Scientist: The target is a bacterial fluoroacetyl-CoA-specific thioesterase-like domain-containing protein.

Target sequence: MKSSLVPGLTAQVSVTVDDSLTVPAVSDAYPGFADMPRVFATGYMVAFAECAAMAVIAEHLDEGESSVGIDVNISHTAATAVGMTVTAHAELLEVDGKVLSFRVSLEDEAGPIGQGSHKRAVILRDRFDAGVAKRRDSAR

Starting nanobody: QLQLVESGGGLVQAGGSLRLSCTASGSTVNMGWFRQGPGKEREFVAYINLISGNTYYADSVKGRFTISRDNAKNTLYLQMNSLKSEDTAVYYCAAQSRNQGSRFVWGKGTRVTVSS

Modelled complex:
């Protein structure tokens, strides 16, 4: 973690909602989703808030470091139609060892669509990948 | 291209006060102060997010230092009170611009020396 990874850092990211970001398009593995309205999926809103948090820290990690999401507490309070643009904002509120706490919010052209908190852990990618493999192998 | 110019460094006695200034040549979304003491790595001092208005302080300076911004002058301040010898450092202004991603822009620094 670079010394520049400090509270108060911010970023925003934007995406235009197409059919691939709607609830029916999420996955056939999710029973009932195919019959849902064609609006921006809550799961993808959460993922996009993570993208904003990742953008906050992108230039403040050391070589070989990455981050993984470890907590999500985000409300989705308005439906966004296909063709509208969603902007996600993130602010780094606290650095506690390798644990990063964020405030996140999302909006479209009509106003706010979600807000809440998110936590990520800074990892060494190679060590993390090895731990995932070990966990998988122990369950065989 | 965003540029940051610090001023206000100098020699001050322990227990004294000093105010640092940092003027930005362009738009910023957050700004703050870092410092590098003799033989030490650069460390966080204080930061302000200009969108949220939230302020943040390193534990070592809480209650002694105050960060503030004059938006009309595009100038960041660090009021340093109750100075200690361990506050001796080069103080750097840092900021993020909306148009330069998450990367910091850094000033050249201003030296603060606290004599006992």
């Amino acid at each position: 973690m670079k010394s520049s990874l400090v509270p108060g850092l911010t970023a925003q990211v934007s995406v235009t909602v197409d059919d691939s970001l709607t609830v029916p398009a999420v996955s056939d593995a999710y029973p009932g989703f195919a019959d849902m309205p064609r609006v921006f999926a809550t799961g993808y809103m959460v993922a996009f808030a993570e993208c904003a948090a990742m953008a906050v820290i992108a230039e403040h990690l050391d070589e070989g470091e990455s981050s993984v999401g470890i907590d999500v507490n985000i409300s989705h309070t308005a439906a966004t139609a296909v063709g509208m643009t969603v902007t996600a904002h993130a602010e780094l509120l606290e650095v506690d060892g390798k644990v990063l706490s964020f405030r996140v919010s999302l909006e479209d052209e009509a106003g706010p669509i979600g807000q809440g908190s998110h936590k990520r852990a800074v990892i060494l990618r190679d060590r993390f990948d090895a731990g995932v493999a070990k966990r998988r192998d122990s369950a065989r | 291209q965003l540029q940051l110019v610090e001023s206000g460094g100098g020699l001050v006695q322990a227990g004294g006060s000093l105010r640092l200034s940092c003027t930005a040549s362009g738009s910023t979304v957050n700004m703050g102060w870092f410092r590098q003491g003799p033989g030490k790595e650069r460390e966080f001092v204080a930061y302000i997010n200009l969108i949220s208005g939230n302020t943040y302080y390193a534990d070592s300076v809480k209650g002694r230092f105050t960060i503030s911004r004059d938006n009309a002058k595009n100038t960041l301040y660090l009021q340093m009170n109750s100075l200690k010898s361990e506050d001796t450092a080069v103080y750097y202004c840092a900021a993020q611009s909306r148009n330069q991603g998450s990367r910091f822009v850094w000033g050249k620094g201003t030296r603060v020396t606290v004599s006992s």

Colleague: The structures and the direction of every binding change are computed predictions, unconfirmed by measurement.

Scientist: Numbering sequentially along each chain, what does p.Arg103Lys do in the binder's CDR3 loop?

Colleague: Arg103 lies against target Glu59 and forms a salt bridge with it. With lysine, the modelled interaction gets weaker, so the starting design remains the incumbent. This candidate has no reliably predicted pose, leaving the cause unclear, but keeping the positive charge is not enough here.

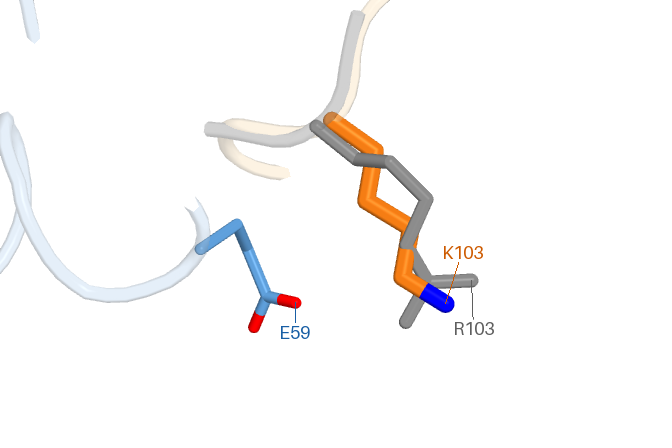
Binder p.Arg103Lys beside target Glu59, with the old side chain gray, the new one orange and the target blue. Each close-up shows one of several predicted models, with close polar atoms joined by dashes; the text follows the consensus of the predictions, so the two can differ.

Scientist: What about its neighbour, with p.Phe104Tyr?

Colleague: Phe104 rests against target Ser4, Leu9 and His60. The modelled interaction is essentially unchanged, and the incumbent stays. Tyrosine keeps those contacts and adds a hydrogen bond to the Ser4 backbone. That bond may only repay the cost of stripping water from the new hydroxyl.

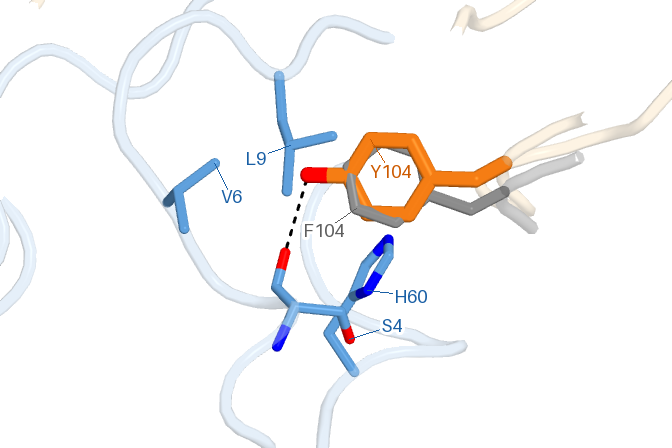
Binder p.Phe104Tyr with target Ser4, Val6, Leu9 and His60.

Scientist: How does p.Val29Leu fare in CDR1?

Colleague: Val29 touches Thr10, on a target strand. The modelled interaction gets stronger, and this candidate becomes the incumbent. Leucine touches the same threonine, so no new partner explains the gain; its longer side chain may simply fit that surface more closely.

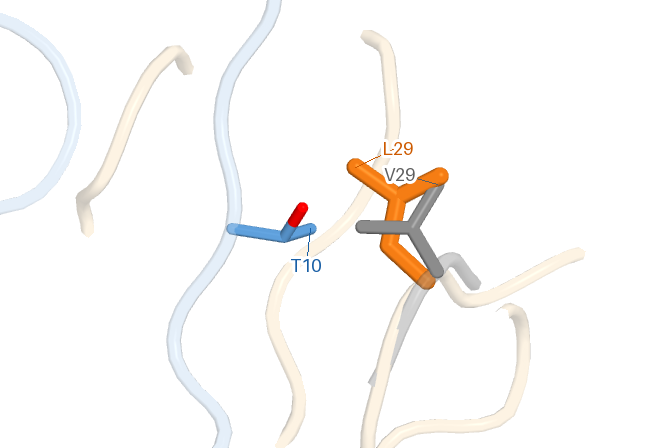
Binder p.Val29Leu beside target Thr10.

Scientist: With Leu29 carried forward, what happens with p.Ser102Asp in CDR3?

Colleague: Ser102 sits against target Glu59 and hydrogen-bonds to that residue's backbone, while its own backbone bonds to target His60. Aspartate makes the modelled interaction much weaker and is not kept. No dependable pose emerges, but a negative charge beside Glu59 would plausibly be repelled.

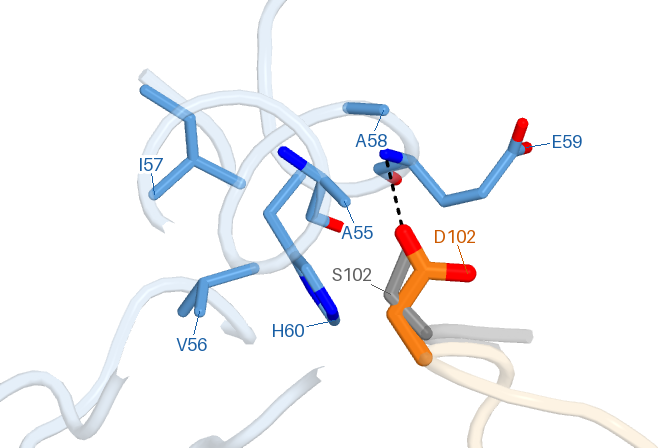
Binder p.Ser102Asp with the target stretch from Ala55 to His60.

Scientist: And p.Asn30His, in CDR1?

Colleague: Asn30 hydrogen-bonds to the backbone of target Gly8. The modelled interaction gets far weaker, so the incumbent holds. The candidate cannot be placed with confidence. One possibility is that a rigid imidazole ring needs more room than is available so near the target strand.

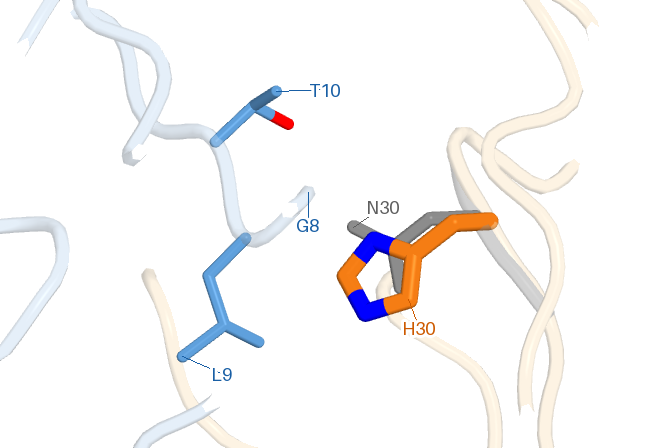
Binder p.Asn30His with target Gly8, Leu9 and Thr10.

Scientist: What does p.Tyr56Leu do, at the edge of CDR2?

Colleague: Tyr56 lies over target Pro7, Gly8 and Leu93 and hydrogen-bonds to Glu91. This replacement leaves the modelled interaction much weaker, and tyrosine stays. The new contacts are uncertain. Leucine has neither a broad ring nor a hydroxyl, so it probably sacrifices packing along with the bond.

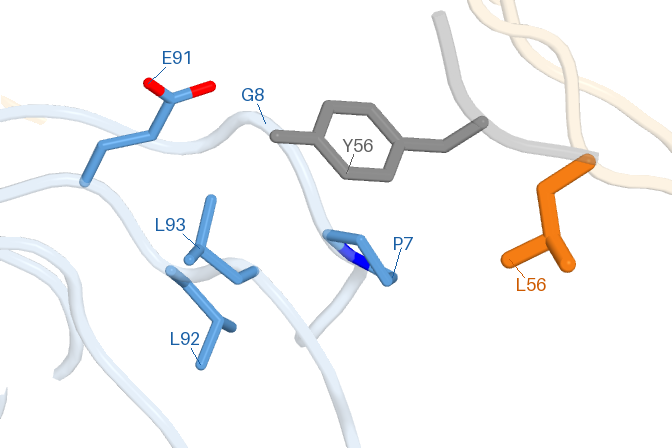
Binder p.Tyr56Leu with target Pro7, Gly8, Glu91 and Leu93.

Scientist: How about p.Ile51Leu, within CDR2?

Colleague: Ile51 only grazes target Thr10. The modelled interaction gets weaker, and the incumbent is retained. With so little original contact and no trustworthy new pose, the contacts don't explain this. Isoleucine's branching near the backbone might help shape the loop.

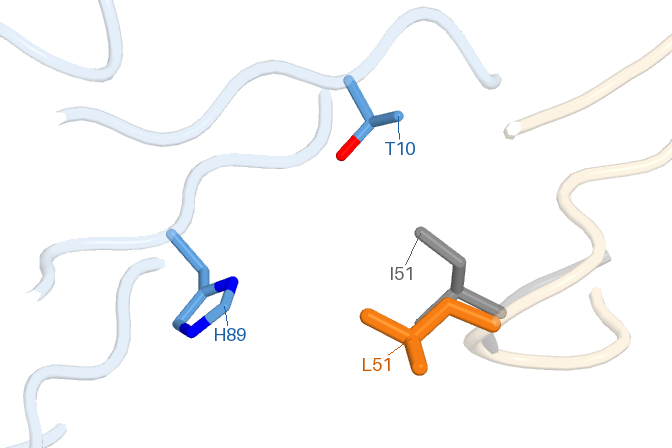
Binder p.Ile51Leu with target Thr10 and His89.

Scientist: What comes of p.Gln96Leu, near the start of CDR3?

Colleague: Gln96 hydrogen-bonds to the backbone of target Thr10. A much weaker modelled interaction results, so glutamine stays. The candidate's placement is unresolved, but leucine's side chain cannot hydrogen-bond, which could leave a target backbone group without a partner.

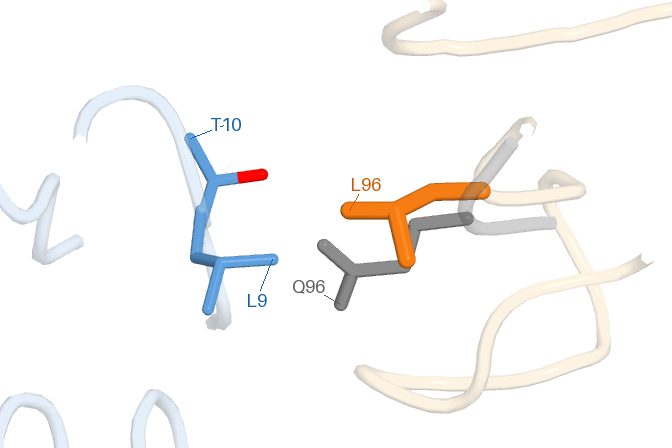
Binder p.Gln96Leu beside target Leu9 and Thr10.

Scientist: And p.Ser52His, in CDR2?

Colleague: Ser52 hydrogen-bonds to Glu91, on a target strand. With histidine the modelled interaction gets weaker, and the incumbent stands. His52 still bonds to Glu91 and also presses against it. Elsewhere, binder Asn30 gains a bond to target Thr10, binder Asn49 gains a bond to Glu91, and binder Tyr47 meets target Leu9. However, binder Leu29 leaves Thr10, and Asn49 loses its packing and backbone bond with target Gly8. The larger ring seems to shift the interface, trading away contacts worth more than those gained.

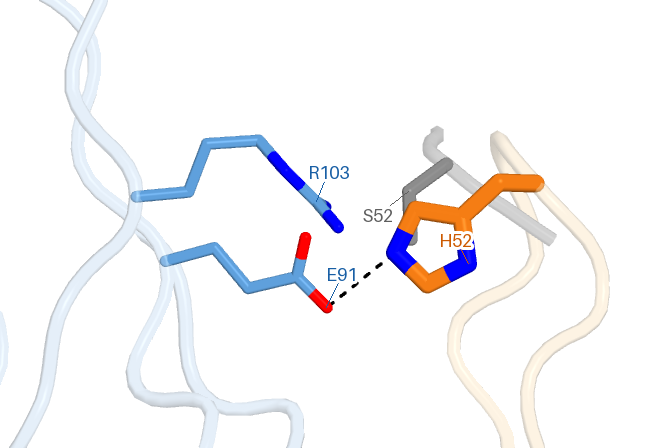
Binder p.Ser52His with the target's Glu91 and Arg103.

Scientist: What happens with p.Ser102Gly?

Colleague: Ser102 holds the target loop at Glu59 and His60 through packing and hydrogen bonds. The modelled interaction becomes weaker, so serine remains. Glycine makes only glancing contact with those residues. Removing the side chain probably costs grip, and may also loosen CDR3.

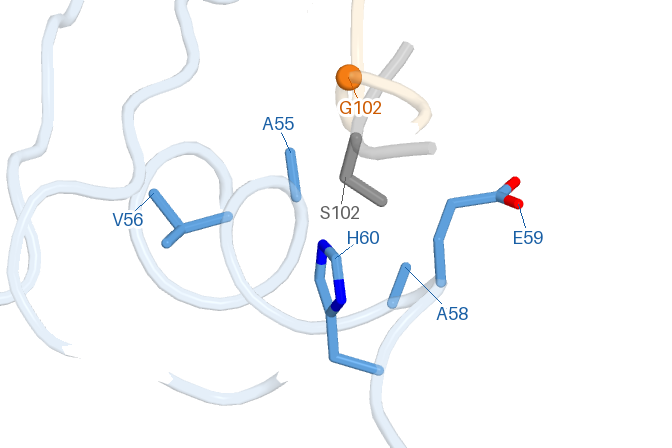
Binder p.Ser102Gly with target Ala55, Val56, Ala58, Glu59 and His60.

Scientist: How does p.Phe104Leu compare with the incumbent?

Colleague: The Phe104 ring contacts target Ser4, Leu9 and His60. Here the modelled interaction gets much stronger, making this candidate the incumbent. Leucine keeps the same partners, while binder Gln96 gains packing against target Thr10 and binder Ser102 against target Val56, in a helix. A smaller hydrophobic side chain may let CDR3 settle more snugly than either phenylalanine or tyrosine allows.

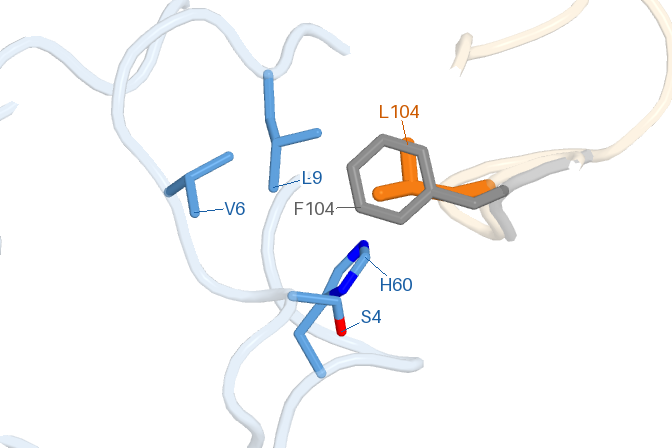
Binder p.Phe104Leu with target Ser4, Val6, Leu9 and His60.

Scientist: With Leu29 and Leu104 in place, what does p.Asn30Ser do?

Colleague: Asn30 rests on target Gly8 and bonds to its backbone. The modelled interaction gets stronger, and Ser30 joins the incumbent. Serine scarcely reaches Gly8, so that bond is gone. Binder Gln96 shifts its packing from target Thr10 to Leu9, which binder Leu104 no longer touches. These contacts offer no obvious explanation, but together with the histidine result they suggest that small size matters more here than the bond.

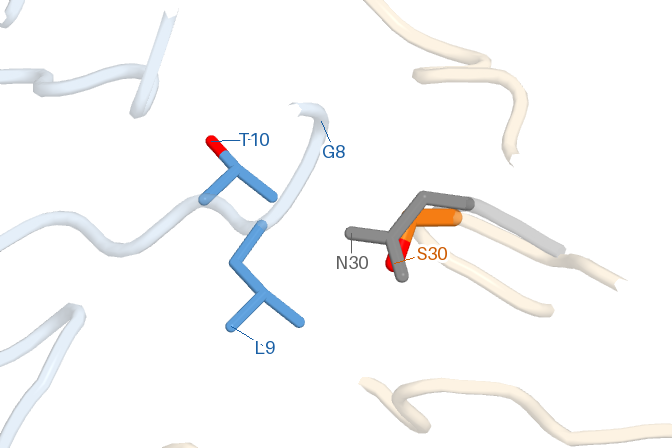
Binder p.Asn30Ser with target Gly8, Leu9 and Thr10.

Scientist: On that incumbent, what about p.Asn49Tyr in CDR2?

Colleague: Asn49 hydrogen-bonds to the backbone of target Gly8 and nestles against Gly8 and Glu91. Tyrosine makes the modelled interaction far weaker and is dropped. No convincing pose is predicted; the bulky ring probably cannot reproduce asparagine's short reach to the backbone.

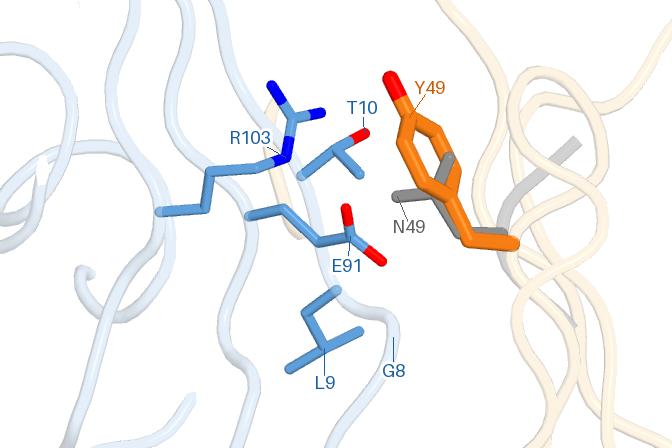
Binder p.Asn49Tyr with target Gly8, Leu9, Thr10 and Glu91.

Scientist: What does p.Arg103Lys do in the present background?

Colleague: Arg103 still has its packing and salt bridge with target Glu59. This time the modelled interaction stays about the same, and the incumbent keeps arginine. Lysine touches Glu59 without the salt bridge. The replacements accepted since the start may have made that bridge less important, so one background is an imperfect guide to another.

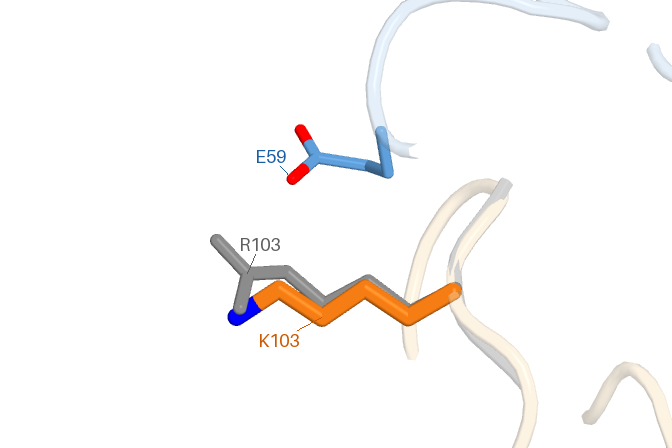
Binder p.Arg103Lys beside target Glu59.

Scientist: How does p.Asn49Val fare?

Colleague: Asn49 sits against target Gly8 and Glu91, bonded to the Gly8 backbone. The modelled interaction gets much weaker, leaving the incumbent in place. Valine touches target Gly8, Thr10 and Glu91 but lacks that bond. Binder Gln96 gains a bond to Thr10, binder Ser102 bonds to the target Ala55 backbone, and binder Leu104 regains target Leu9. Meanwhile, binder Leu29 loses Thr10, and binder Tyr47 loses target Val6 and Leu9. The additions apparently cannot offset the missing bond and disturbed packing.

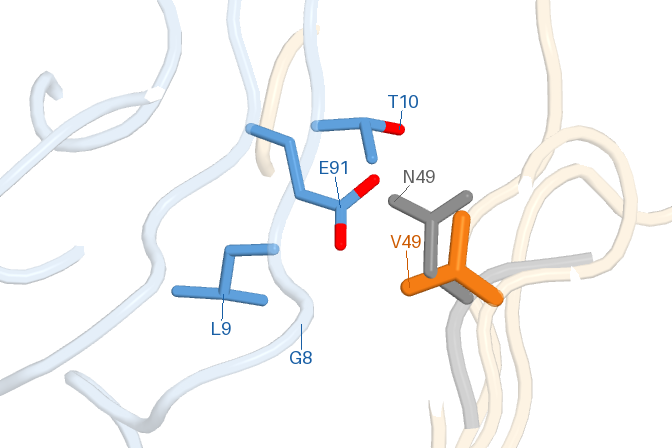
Binder p.Asn49Val with target Gly8, Leu9, Thr10 and Glu91.

Scientist: And p.Asn49His?

Colleague: This replaces the same asparagine, with its bond to the target Gly8 backbone. Again the modelled interaction is much weaker, and asparagine stays. Histidine contacts target Gly8, Thr10 and Glu91 and hydrogen-bonds to Thr10 instead, while binder Ser102 gains a bond to the target Ala55 backbone. Polarity alone seems insufficient: the position probably needs a compact group that reaches Gly8 at a suitable angle.

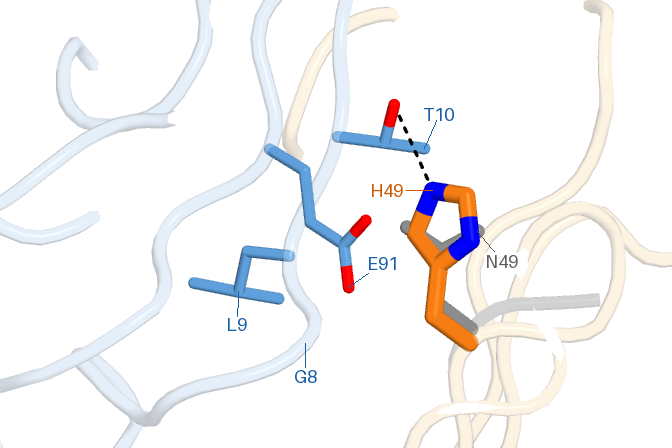
Binder p.Asn49His with target Gly8, Leu9, Thr10 and Glu91.

Scientist: What about p.Ser102Tyr?

Colleague: Ser102 leans on target Glu59, bonds to its backbone, and uses its own backbone to bond to His60. The modelled interaction holds roughly steady, so the incumbent is unchanged. Tyrosine keeps the His60 bond and leaves Glu59, instead touching target Ala11 and bonding to the Gln12 backbone. These new contacts plausibly provide compensation that glycine cannot.

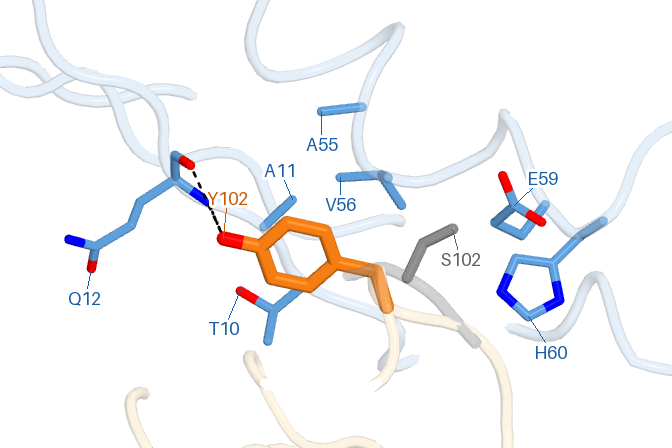
Binder p.Ser102Tyr with target Ala11, Gln12, Glu59 and His60.

Scientist: How does p.Gln96Leu behave on this incumbent?

Colleague: Gln96 now lies against target Leu9 as well as bonding to the Thr10 backbone. The modelled interaction gets far weaker here too, and glutamine is retained. Leucine preserves the Leu9 contact but loses the bond, suggesting that the amide's hydrogen bond is this position's main contribution.

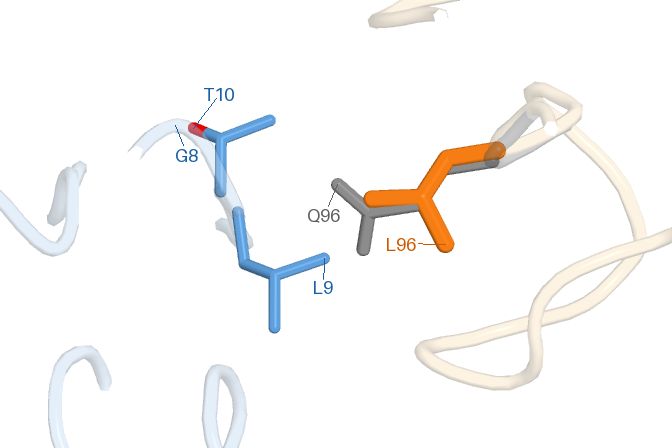
Binder p.Gln96Leu with target Gly8, Leu9 and Thr10.

Scientist: Which candidate ranks best overall?

Colleague: It is p.Val29Leu + p.Asn30Ser + p.Phe104Leu, with a confidently predicted interface and a modelled interaction much stronger than the starting design's.

Its sequence: QLQLVESGGGLVQAGGSLRLSCTASGSTLSMGWFRQGPGKEREFVAYINLISGNTYYADSVKGRFTISRDNAKNTLYLQMNSLKSEDTAVYYCAAQSRNQGSRLVWGKGTRVTVSS

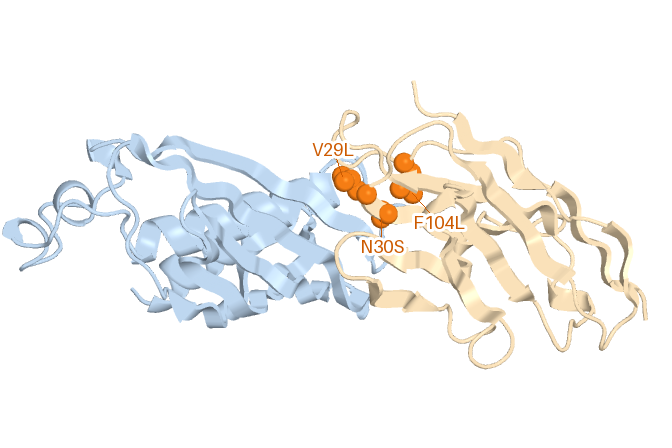
The whole final complex, with the target pale blue, the binder pale orange and side chains that differ from the start as orange spheres.

Scientist: So what does this target want from a binder?

Colleague: The predictions favor amides that reach the backbone of its strand: binder Asn49 to target Gly8, and binder Gln96 to target Thr10. Target Glu91 takes hydrogen bonds from binder Ser52, Asn54 and Tyr56, whose ring also covers target Pro7, Gly8 and Leu93. Binder Phe34, Phe44 and Tyr47 add aromatic packing between target Ser4 and Leu9, though they, like Asn54, are never varied.

Around that core, the predictions favor leucine at binder positions 29 and 104, a small serine at 30 and isoleucine at 51. Binder Ser102 and Arg103 suit the target's Glu59 and His60 loop, with tyrosine at 102 or lysine at 103 tolerated in the best design. They disfavor aspartate or glycine at 102, histidine at 30 or 52, leucine at 56 or 96, and tyrosine, valine or histidine at 49, even where a replacement brings extra contacts.